The target is a glyoxalase/bleomycin resistance protein/dioxygenase from Actinomycetota. Its site spans several strands and neighboring loops, where aromatic side chains lie among arginines and aspartates.

Target sequence: MPRFHHANLGMPPGLDEREGAFLVGVLGYRKLVPPAELVGRAQWYEADDGSQIHLSVDPDHRPAARAHTAIEVDDGVEGRLDTAGVPYRSANAGDLVVIFCDDPAGNHWELRRPLSR

Starting antibody Fv: VH: QVQLVQSGAEVKKPGASVKVSCKASGYTFTSYEMHWVRQAPGQGLEWMGYIEPDDGETKYNEKFKGKATMTSDTSASTAYMELSSLRSDDTAVYYCARLMPILDVFDYWGQGTTVTVSS VL: DIVMTQSPSTLSASVGDRVTITCKASQSIGSGLAWYQQKPGKAPKLLISDALLKFSGVPSRFSGSGSGTEFTLTISSLQPDDFATYFCQQTYSDASTFGQGTKLEIK

The predicted pose of the binder on its target:
Amino acid sequence: MPRFHHANLGMPPGLDEREGAFLVGVLGYRKLVPPAELVGRAQWYEADDGSQIHLSVDPDHRPAARAHTAIEVDDGVEGRLDTAGVPYRSANAGDLVVIFCDDPAGNHWELRRPLSR
Amino acid sequence: QVQLVQSGAEVKKPGASVKVSCKASGYTFTSYEMHWVRQAPGQGLEWMGYIEPDDGETKYNEKFKGKATMTSDTSASTAYMELSSLRSDDTAVYYCARLMPILDVFDYWGQGTTVTVSS
Amino acid sequence: DIVMTQSPSTLSASVGDRVTITCKASQSIGSGLAWYQQKPGKAPKLLISDALLKFSGVPSRFSGSGSGTEFTLTISSLQPDDFATYFCQQTYSDASTFGQGTKLEIK
Repeated sequence: MPRFHHANLGMPPGLDEREGAFLVGVLGYRKLVPPAELVGRAQWYEADDGSQIHLSVDPDHRPAARAHTAIEVDDGVEGRLDTAGVPYRSANAGDLVVIFCDDPAGNHWELRRPLSR
Repeated sequence: QVQLVQSGAEVKKPGASVKVSCKASGYTFTSYEMHWVRQAPGQGLEWMGYIEPDDGETKYNEKFKGKATMTSDTSASTAYMELSSLRSDDTAVYYCARLMPILDVFDYWGQGTTVTVSS
Repeated sequence: DIVMTQSPSTLSASVGDRVTITCKASQSIGSGLAWYQQKPGKAPKLLISDALLKFSGVPSRFSGSGSGTEFTLTISSLQPDDFATYFCQQTYSDASTFGQGTKLEIK
């Protein structure tokens, strides 16, 4: 039975701190230490369920125009997006709220949460 | 914060060409396709095609192949559409619009550029 | 090509009315339909995606429904600010197409 382990995304050099602030501060991941041979070339992040996001440093990073990552998030995410100055669009259908934004490297994100009342 | 600002209105004679610009700000220009949509006077919206700014790849509605040429300048965060061999039925408002990739909808639009072709 | 047909072409209504605009697709497009509002002299504004997903800032009186080939946009209590032309768009195929528009005129 397959289980999700990680997705790898690209980022250009020099965005390490900004990507970290996004994944940790906005999305709620915790930073991991990558294997020693990847230090300086990769950053790893983990969610509570053990799934991970890996960032690979790529000087030629070109975010895919039609690809995205979707995750479930908590009620506080819009406030954290606002505080971080990250532009976003949100929409809802029934009790589902969907939020669309980009990380500093230009990768596309879909953030999903229940409607709060 | 996201803005698409288009070049001003143009009046042209039949047979001429025109190049409309669309300057983007407030987002990573190369992360989004830029689409062009026209609206003839009193008519609906008609999709013309798009450019991918990061590599310059384009796709055109078959109706506009040979008529429209879409380019971009990533250093200026600007997309362009050139119309050649203008005819009176090319008179329309031309919009640039950013594609929202997850839903494939146009979430931000330029203000439109009126192109008038008259003899 | 997928042909999108809107009805009615023009709709006159009074403030407070419930209005419904219909969009029909020439083949099934699943839930791949968006609604836009366009005011005179302005660019279209995205209201609804995926047939029923309403963007923030769009008043609660707007709603979308439908799937397959028939879709509706409903305004539950018409306001003066709702005077505009409404377009549907199929987002099912790469060669996206729009309906011809419905002009909503407020009496």

Residues are numbered sequentially along each chain. All structures here are predicted, and effects on binding are computed from them rather than measured.

## Mutant 1

What happens when the starting design takes heavy Leu99Gln with light Leu53Val and Phe55Tyr? The combination is predicted to impair binding severely. Originally, light Leu53 and Phe55 in CDR-L2 cover target Arg89 and Ala91 through Ala93, while heavy Leu99 grazes target Arg66. The mutant cannot be placed reliably, so contacts cannot explain the loss.

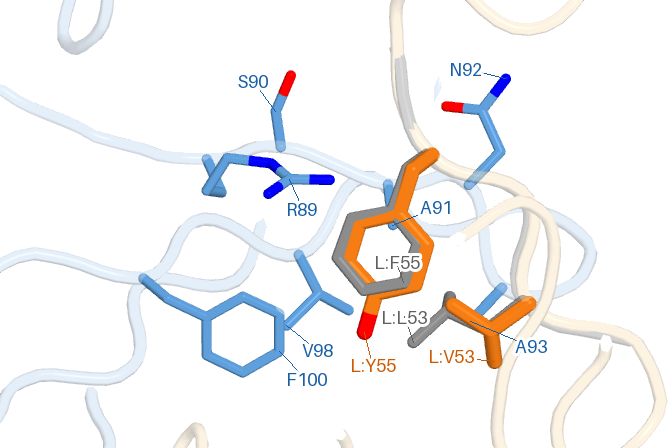
Light Leu53Val and Phe55Tyr near target Arg89 and Ala91, with old side chains gray, new ones orange and target residues blue. Only one of the repeated predictions is pictured each time, with dashes for its possible hydrogen bonds; only those that persist from model to model count as bonds in the text.

## Mutant 2

How do heavy Ser31Phe and light Leu52Ile fare? This mutant is a far better predicted binder and becomes the running best. In CDR-H1, serine's hydrogen bonds to target Gly106 and His108 give way to a ring lying against Pro63, Asp102, Ala105 and Gly106. Light 52 touches target Ala93 either way. Broader burial of the loop plausibly helps, though neither mutation is tested alone.

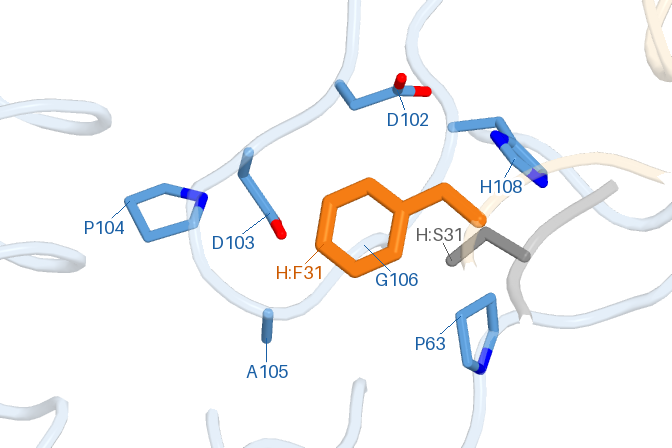
Heavy Ser31Phe with target Pro63, Asp102, Ala105 and Gly106.

## Mutant 3

What do heavy Asp55Trp, Met100Ile and Pro101Tyr do? They are strongly disfavored by the calculation. Tryptophan still touches target Arg62, but the salt bridges to it from heavy 54 and 55 disappear. Isoleucine keeps target Phe100 and loses Arg89, while tyrosine adds target Ala65. Lost charge pairing may outweigh the added packing.

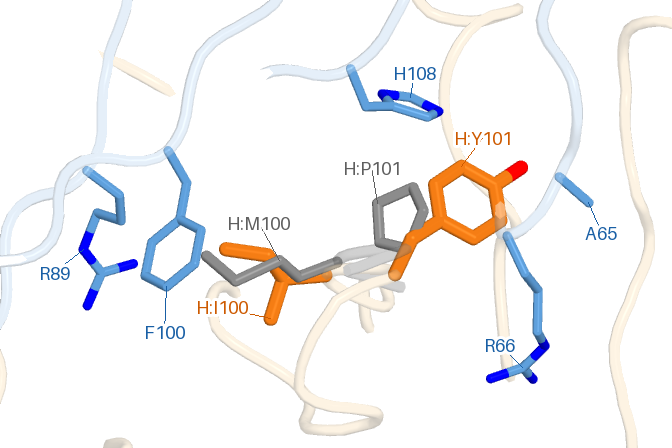
Heavy Pro101Tyr and Met100Ile with target Ala65, Arg89, Phe100 and His108.

## Mutant 4

Does heavy Leu99Asp with light Lys54Leu help or hurt? The mutant is expected to be a much weaker binder. Its pose changes, and the backbone of light 54 pairs with target Ser90 instead of Asn92. The aspartate finds no lasting target partner, and its charge may be poorly accommodated at the base of CDR-H3.

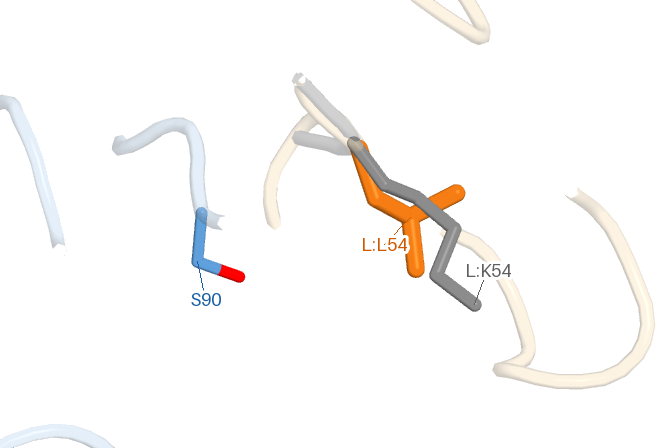
Light Lys54Leu near target Ser90, with the old binder laid onto the new pose.

## Mutant 5

What follows from heavy Ile102Pro with light Lys54Thr and Phe55Trp? They are predicted to diminish binding. Proline in CDR-H3 retains target His68 and Phe100 but loses His108 and Glu110. Threonine preserves the backbone bond to target Asn92. Tryptophan adds target Ser90 and Phe100, yet neighboring light Leu53 loses target Ala91 and Asn92, so the larger ring apparently fails to compensate.

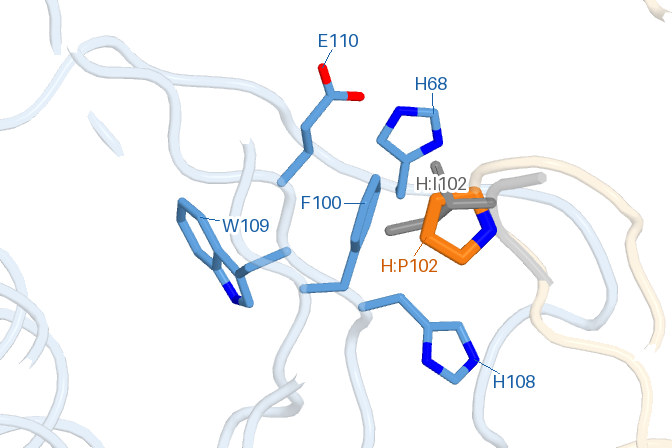
Heavy Ile102Pro with target His68, Phe100, His108 and Glu110.

## Mutant 6

How about heavy Phe31Lys and Asp55Trp with light Leu53Val? The result is a far poorer predicted binder. The mutations remove the ring on the target's Gly106 loop, a charge partner for its Arg62, and a leucine reaching its Val98 and Phe100. No dependable pose emerges to show what replaces those contacts.

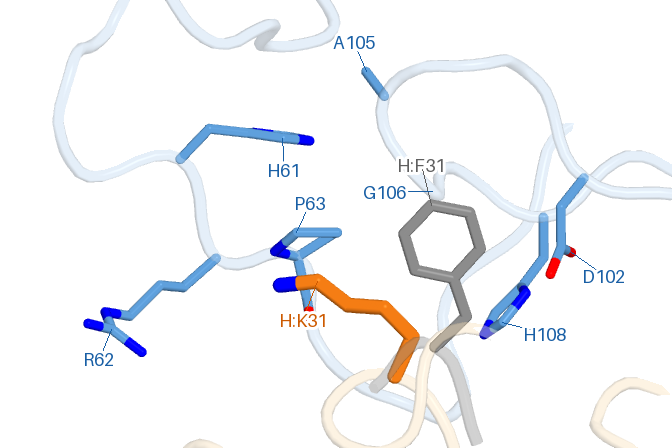
Heavy Phe31Lys with target Pro63, Asp102 and Gly106.

## Mutant 7

Where do heavy Leu99Asp and Tyr108Leu with light Ile52Tyr lead? The calculation disfavors them. Heavy 108 stops packing against target Arg89, and heavy Arg98 now lies near that same positive charge, which may repel it. The aspartate has no stable target contact, while light Tyr52 simply keeps target Ala93.

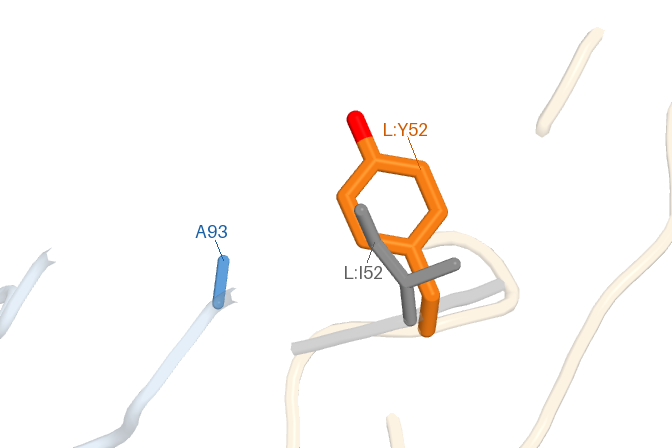
Light Ile52Tyr beside target Ala93.

## Mutant 8

What is the effect of heavy Phe31Asn and Tyr108Asp? The pair is predicted to impair binding. Of phenylalanine's target contacts, asparagine keeps only Pro63. Aspartate might seem a natural partner for target Arg89, but it gives up tyrosine's packing there without forming a salt bridge. Either lost ring could account for the decline.

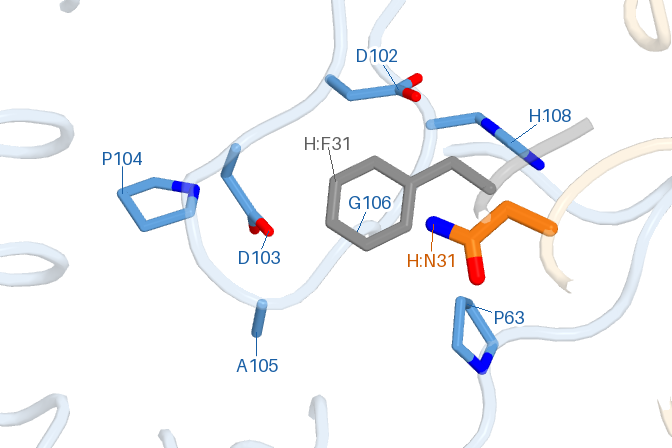
Heavy Phe31Asn with target Pro63, Asp102, Ala105 and Gly106.

## Mutant 9

What does light Lys54Ile do alone? Predicted binding is about the same, and the running best stays. Both residues bond backbone to backbone with target Asn92, an interaction that needs no particular side-chain charge.

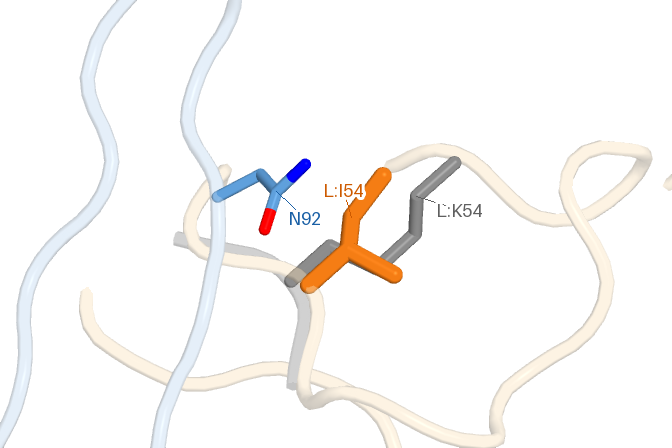
Light Lys54Ile beside target Asn92.

## Mutant 10

How does heavy Ile102Gln compare? It is predicted to improve binding and joins the running best. Glutamine keeps the packing against target His68, Phe100 and His108, loses Glu110, and adds a hydrogen bond to the backbone of target Trp109. This spot seems to suit a flexible carbon stem ending in a polar group.

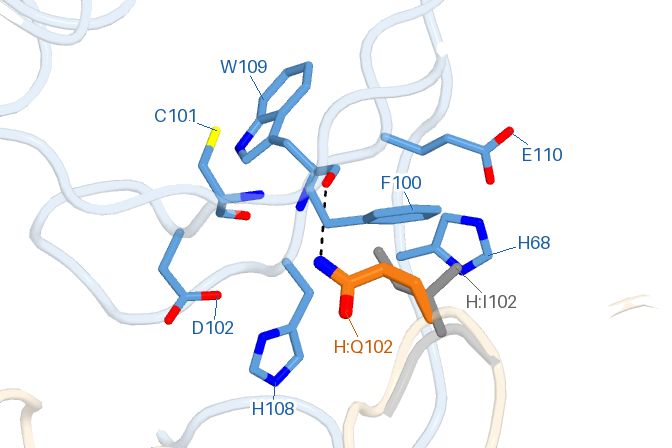
Heavy Ile102Gln with target His68, Phe100, His108 and Trp109.

## Mutant 11

What comes of light Lys54Ile, Thr91Val and Ala95Pro? The calculation has no clear preference, and they are set aside. The backbone bond to target Asn92 persists, and neither CDR-L3 position steadily touches the target before or after. Light Asp94 loses its salt bridge to target Arg66, suggesting that bridge is dispensable.

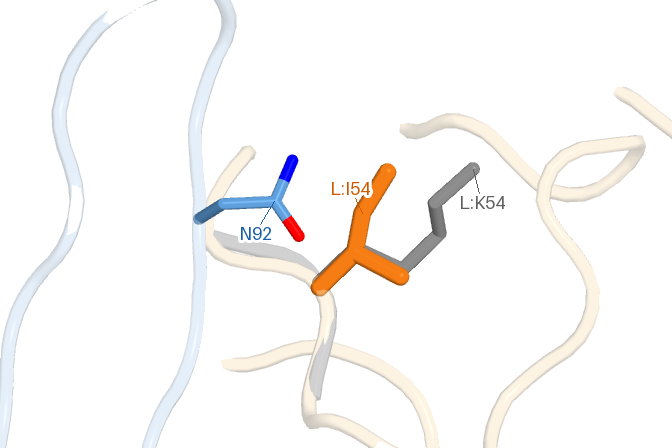
Light Lys54Ile with target Asn92.

## Mutant 12

What about heavy Gln102Pro? This mutant is expected to be a weaker binder. Proline still meets target His68 and Phe100, but loses His108 and has no side-chain amide to bond with Trp109. Gains elsewhere, including a salt bridge from heavy Asp107 to target Arg89, apparently do not make up the difference.

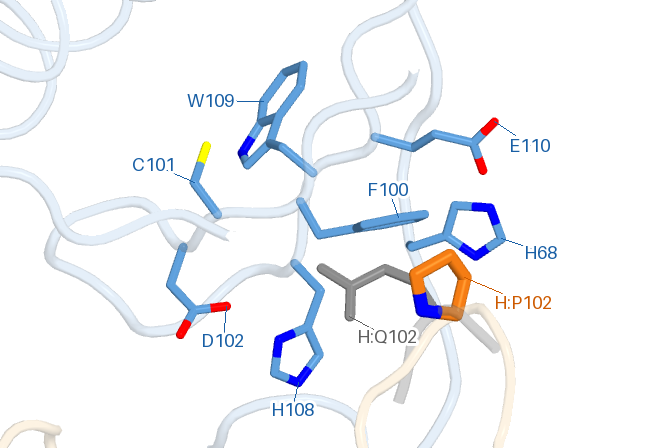
Heavy Gln102Pro with target His68, Phe100, His108 and Trp109.

## Mutant 13

How does light Lys54Ile alone fare with heavy Gln102 in place? Predicted binding hardly moves, so lysine stays. The backbone bond to target Asn92 holds, while light Leu53 loses contact with target Ala91, Asn92 and Val98 at no evident cost.

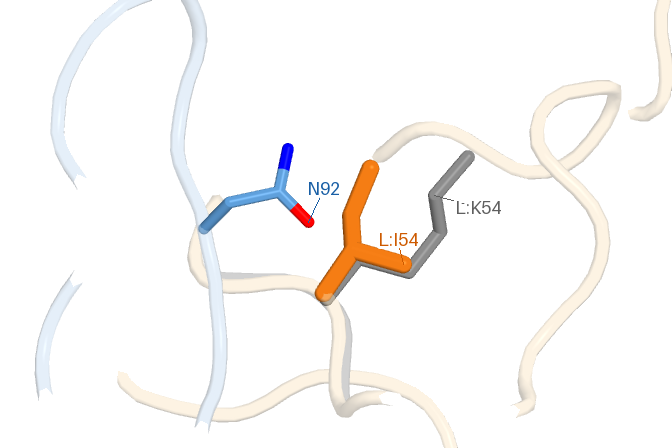
Light Lys54Ile next to target Asn92.

## Mutant 14

What happens with heavy Tyr32Arg plus light Lys54Ile and Ala95Pro? They are predicted to boost binding, and all three enter the running best. In CDR-H1, arginine replaces tyrosine's hydrogen bond to target Asp102 with a salt bridge. Light Ile54 keeps its backbone bond, and light Pro95 has no regular target contact. Since the light mutations appeared earlier in neutral mutants, the new charge pair is the likeliest cause, though it is never isolated.

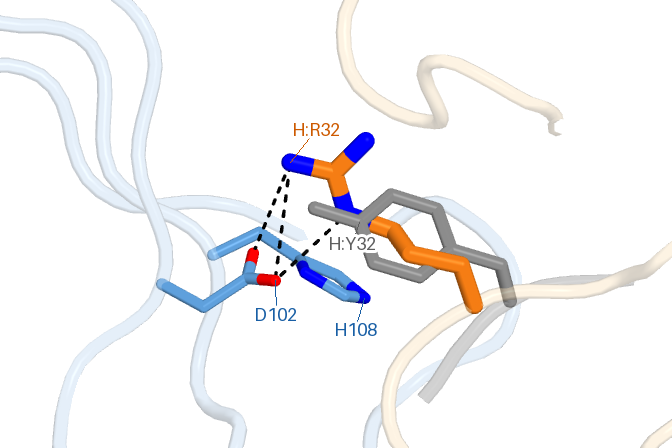
Heavy Tyr32Arg with target Asp102 and His108.

## Mutant 15

Do heavy Phe31Arg and Asp55Gly with light Phe55Arg help or hurt? They are predicted to diminish binding sharply. Heavy Arg31 bonds to the backbone of target Pro104 but loses the ring's packing against Asp102 and Ala105. Glycine abandons target Arg62, and light Arg55 brings positive charge beside target Arg89. Lost packing, lost salt bridges and repulsion may all contribute.

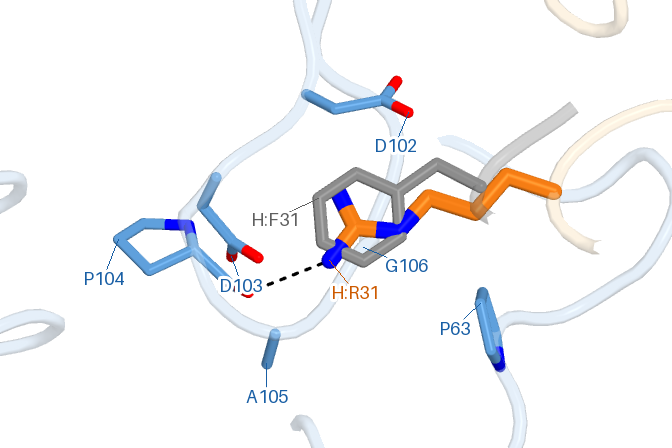
Heavy Phe31Arg with target Asp102, Pro104, Ala105 and Gly106.

## Mutant 16

What does heavy Leu103Ile bring? The mutant is a comparable predicted binder and is not adopted. Both isomers rest against target Phe100 from CDR-H3. New contacts elsewhere, including a bond from heavy Gln102 to the backbone of target Cys101, give no clear advantage.

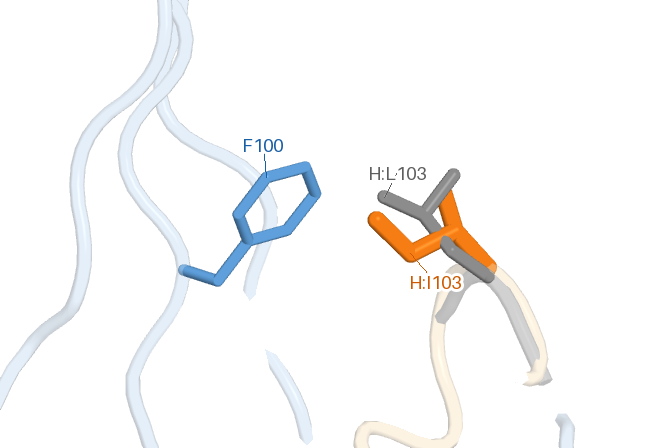
Heavy Leu103Ile beside target Phe100.

## The design and its lessons

The best design overall is mutant 14, a far better predicted binder than the start. It carries heavy Ser31Phe, Tyr32Arg and Ile102Gln with light Leu52Ile, Lys54Ile and Ala95Pro.

Final sequence: VH: QVQLVQSGAEVKKPGASVKVSCKASGYTFTFREMHWVRQAPGQGLEWMGYIEPDDGETKYNEKFKGKATMTSDTSASTAYMELSSLRSDDTAVYYCARLMPQLDVFDYWGQGTTVTVSS VL: DIVMTQSPSTLSASVGDRVTITCKASQSIGSGLAWYQQKPGKAPKLLISDAILIFSGVPSRFSGSGSGTEFTLTISSLQPDDFATYFCQQTYSDPSTFGQGTKLEIK

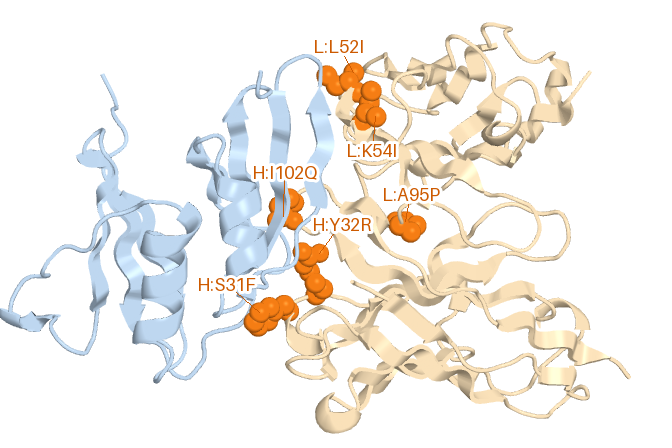
The whole final complex, with the target pale blue, the binder pale orange and side chains that differ from the start as orange spheres.

On the heavy chain, the predictions favor an aromatic ring at 31 against the target's Pro104 to Gly106 loop, and a positive residue at 32 facing target Asp102. The cleanest evidence supports glutamine at heavy 102, packing against target His68 and Phe100 while bonding to the Trp109 backbone. Hydrophobic residues at heavy 100 and 103 and light 53 also cover target Phe100.

The favored designs meet the target's arginines in two ways. Target Arg62 pairs with acidic heavy Asp55, and target Arg66 with heavy Glu33 and Asp104, whereas target Arg89 lies against heavy Met100, heavy Tyr108 and light Phe55. Light 54 and 56 add backbone bonds along that target strand, with lysine or isoleucine serving equally at 54.

The predictions argue against proline at heavy 102. Less certainly, because these mutations came in groups, they disfavor removing the rings at heavy 31 and 108 or the acid at heavy 55, making heavy 99 polar, shortening light 53, and placing positive charge beside target Arg89.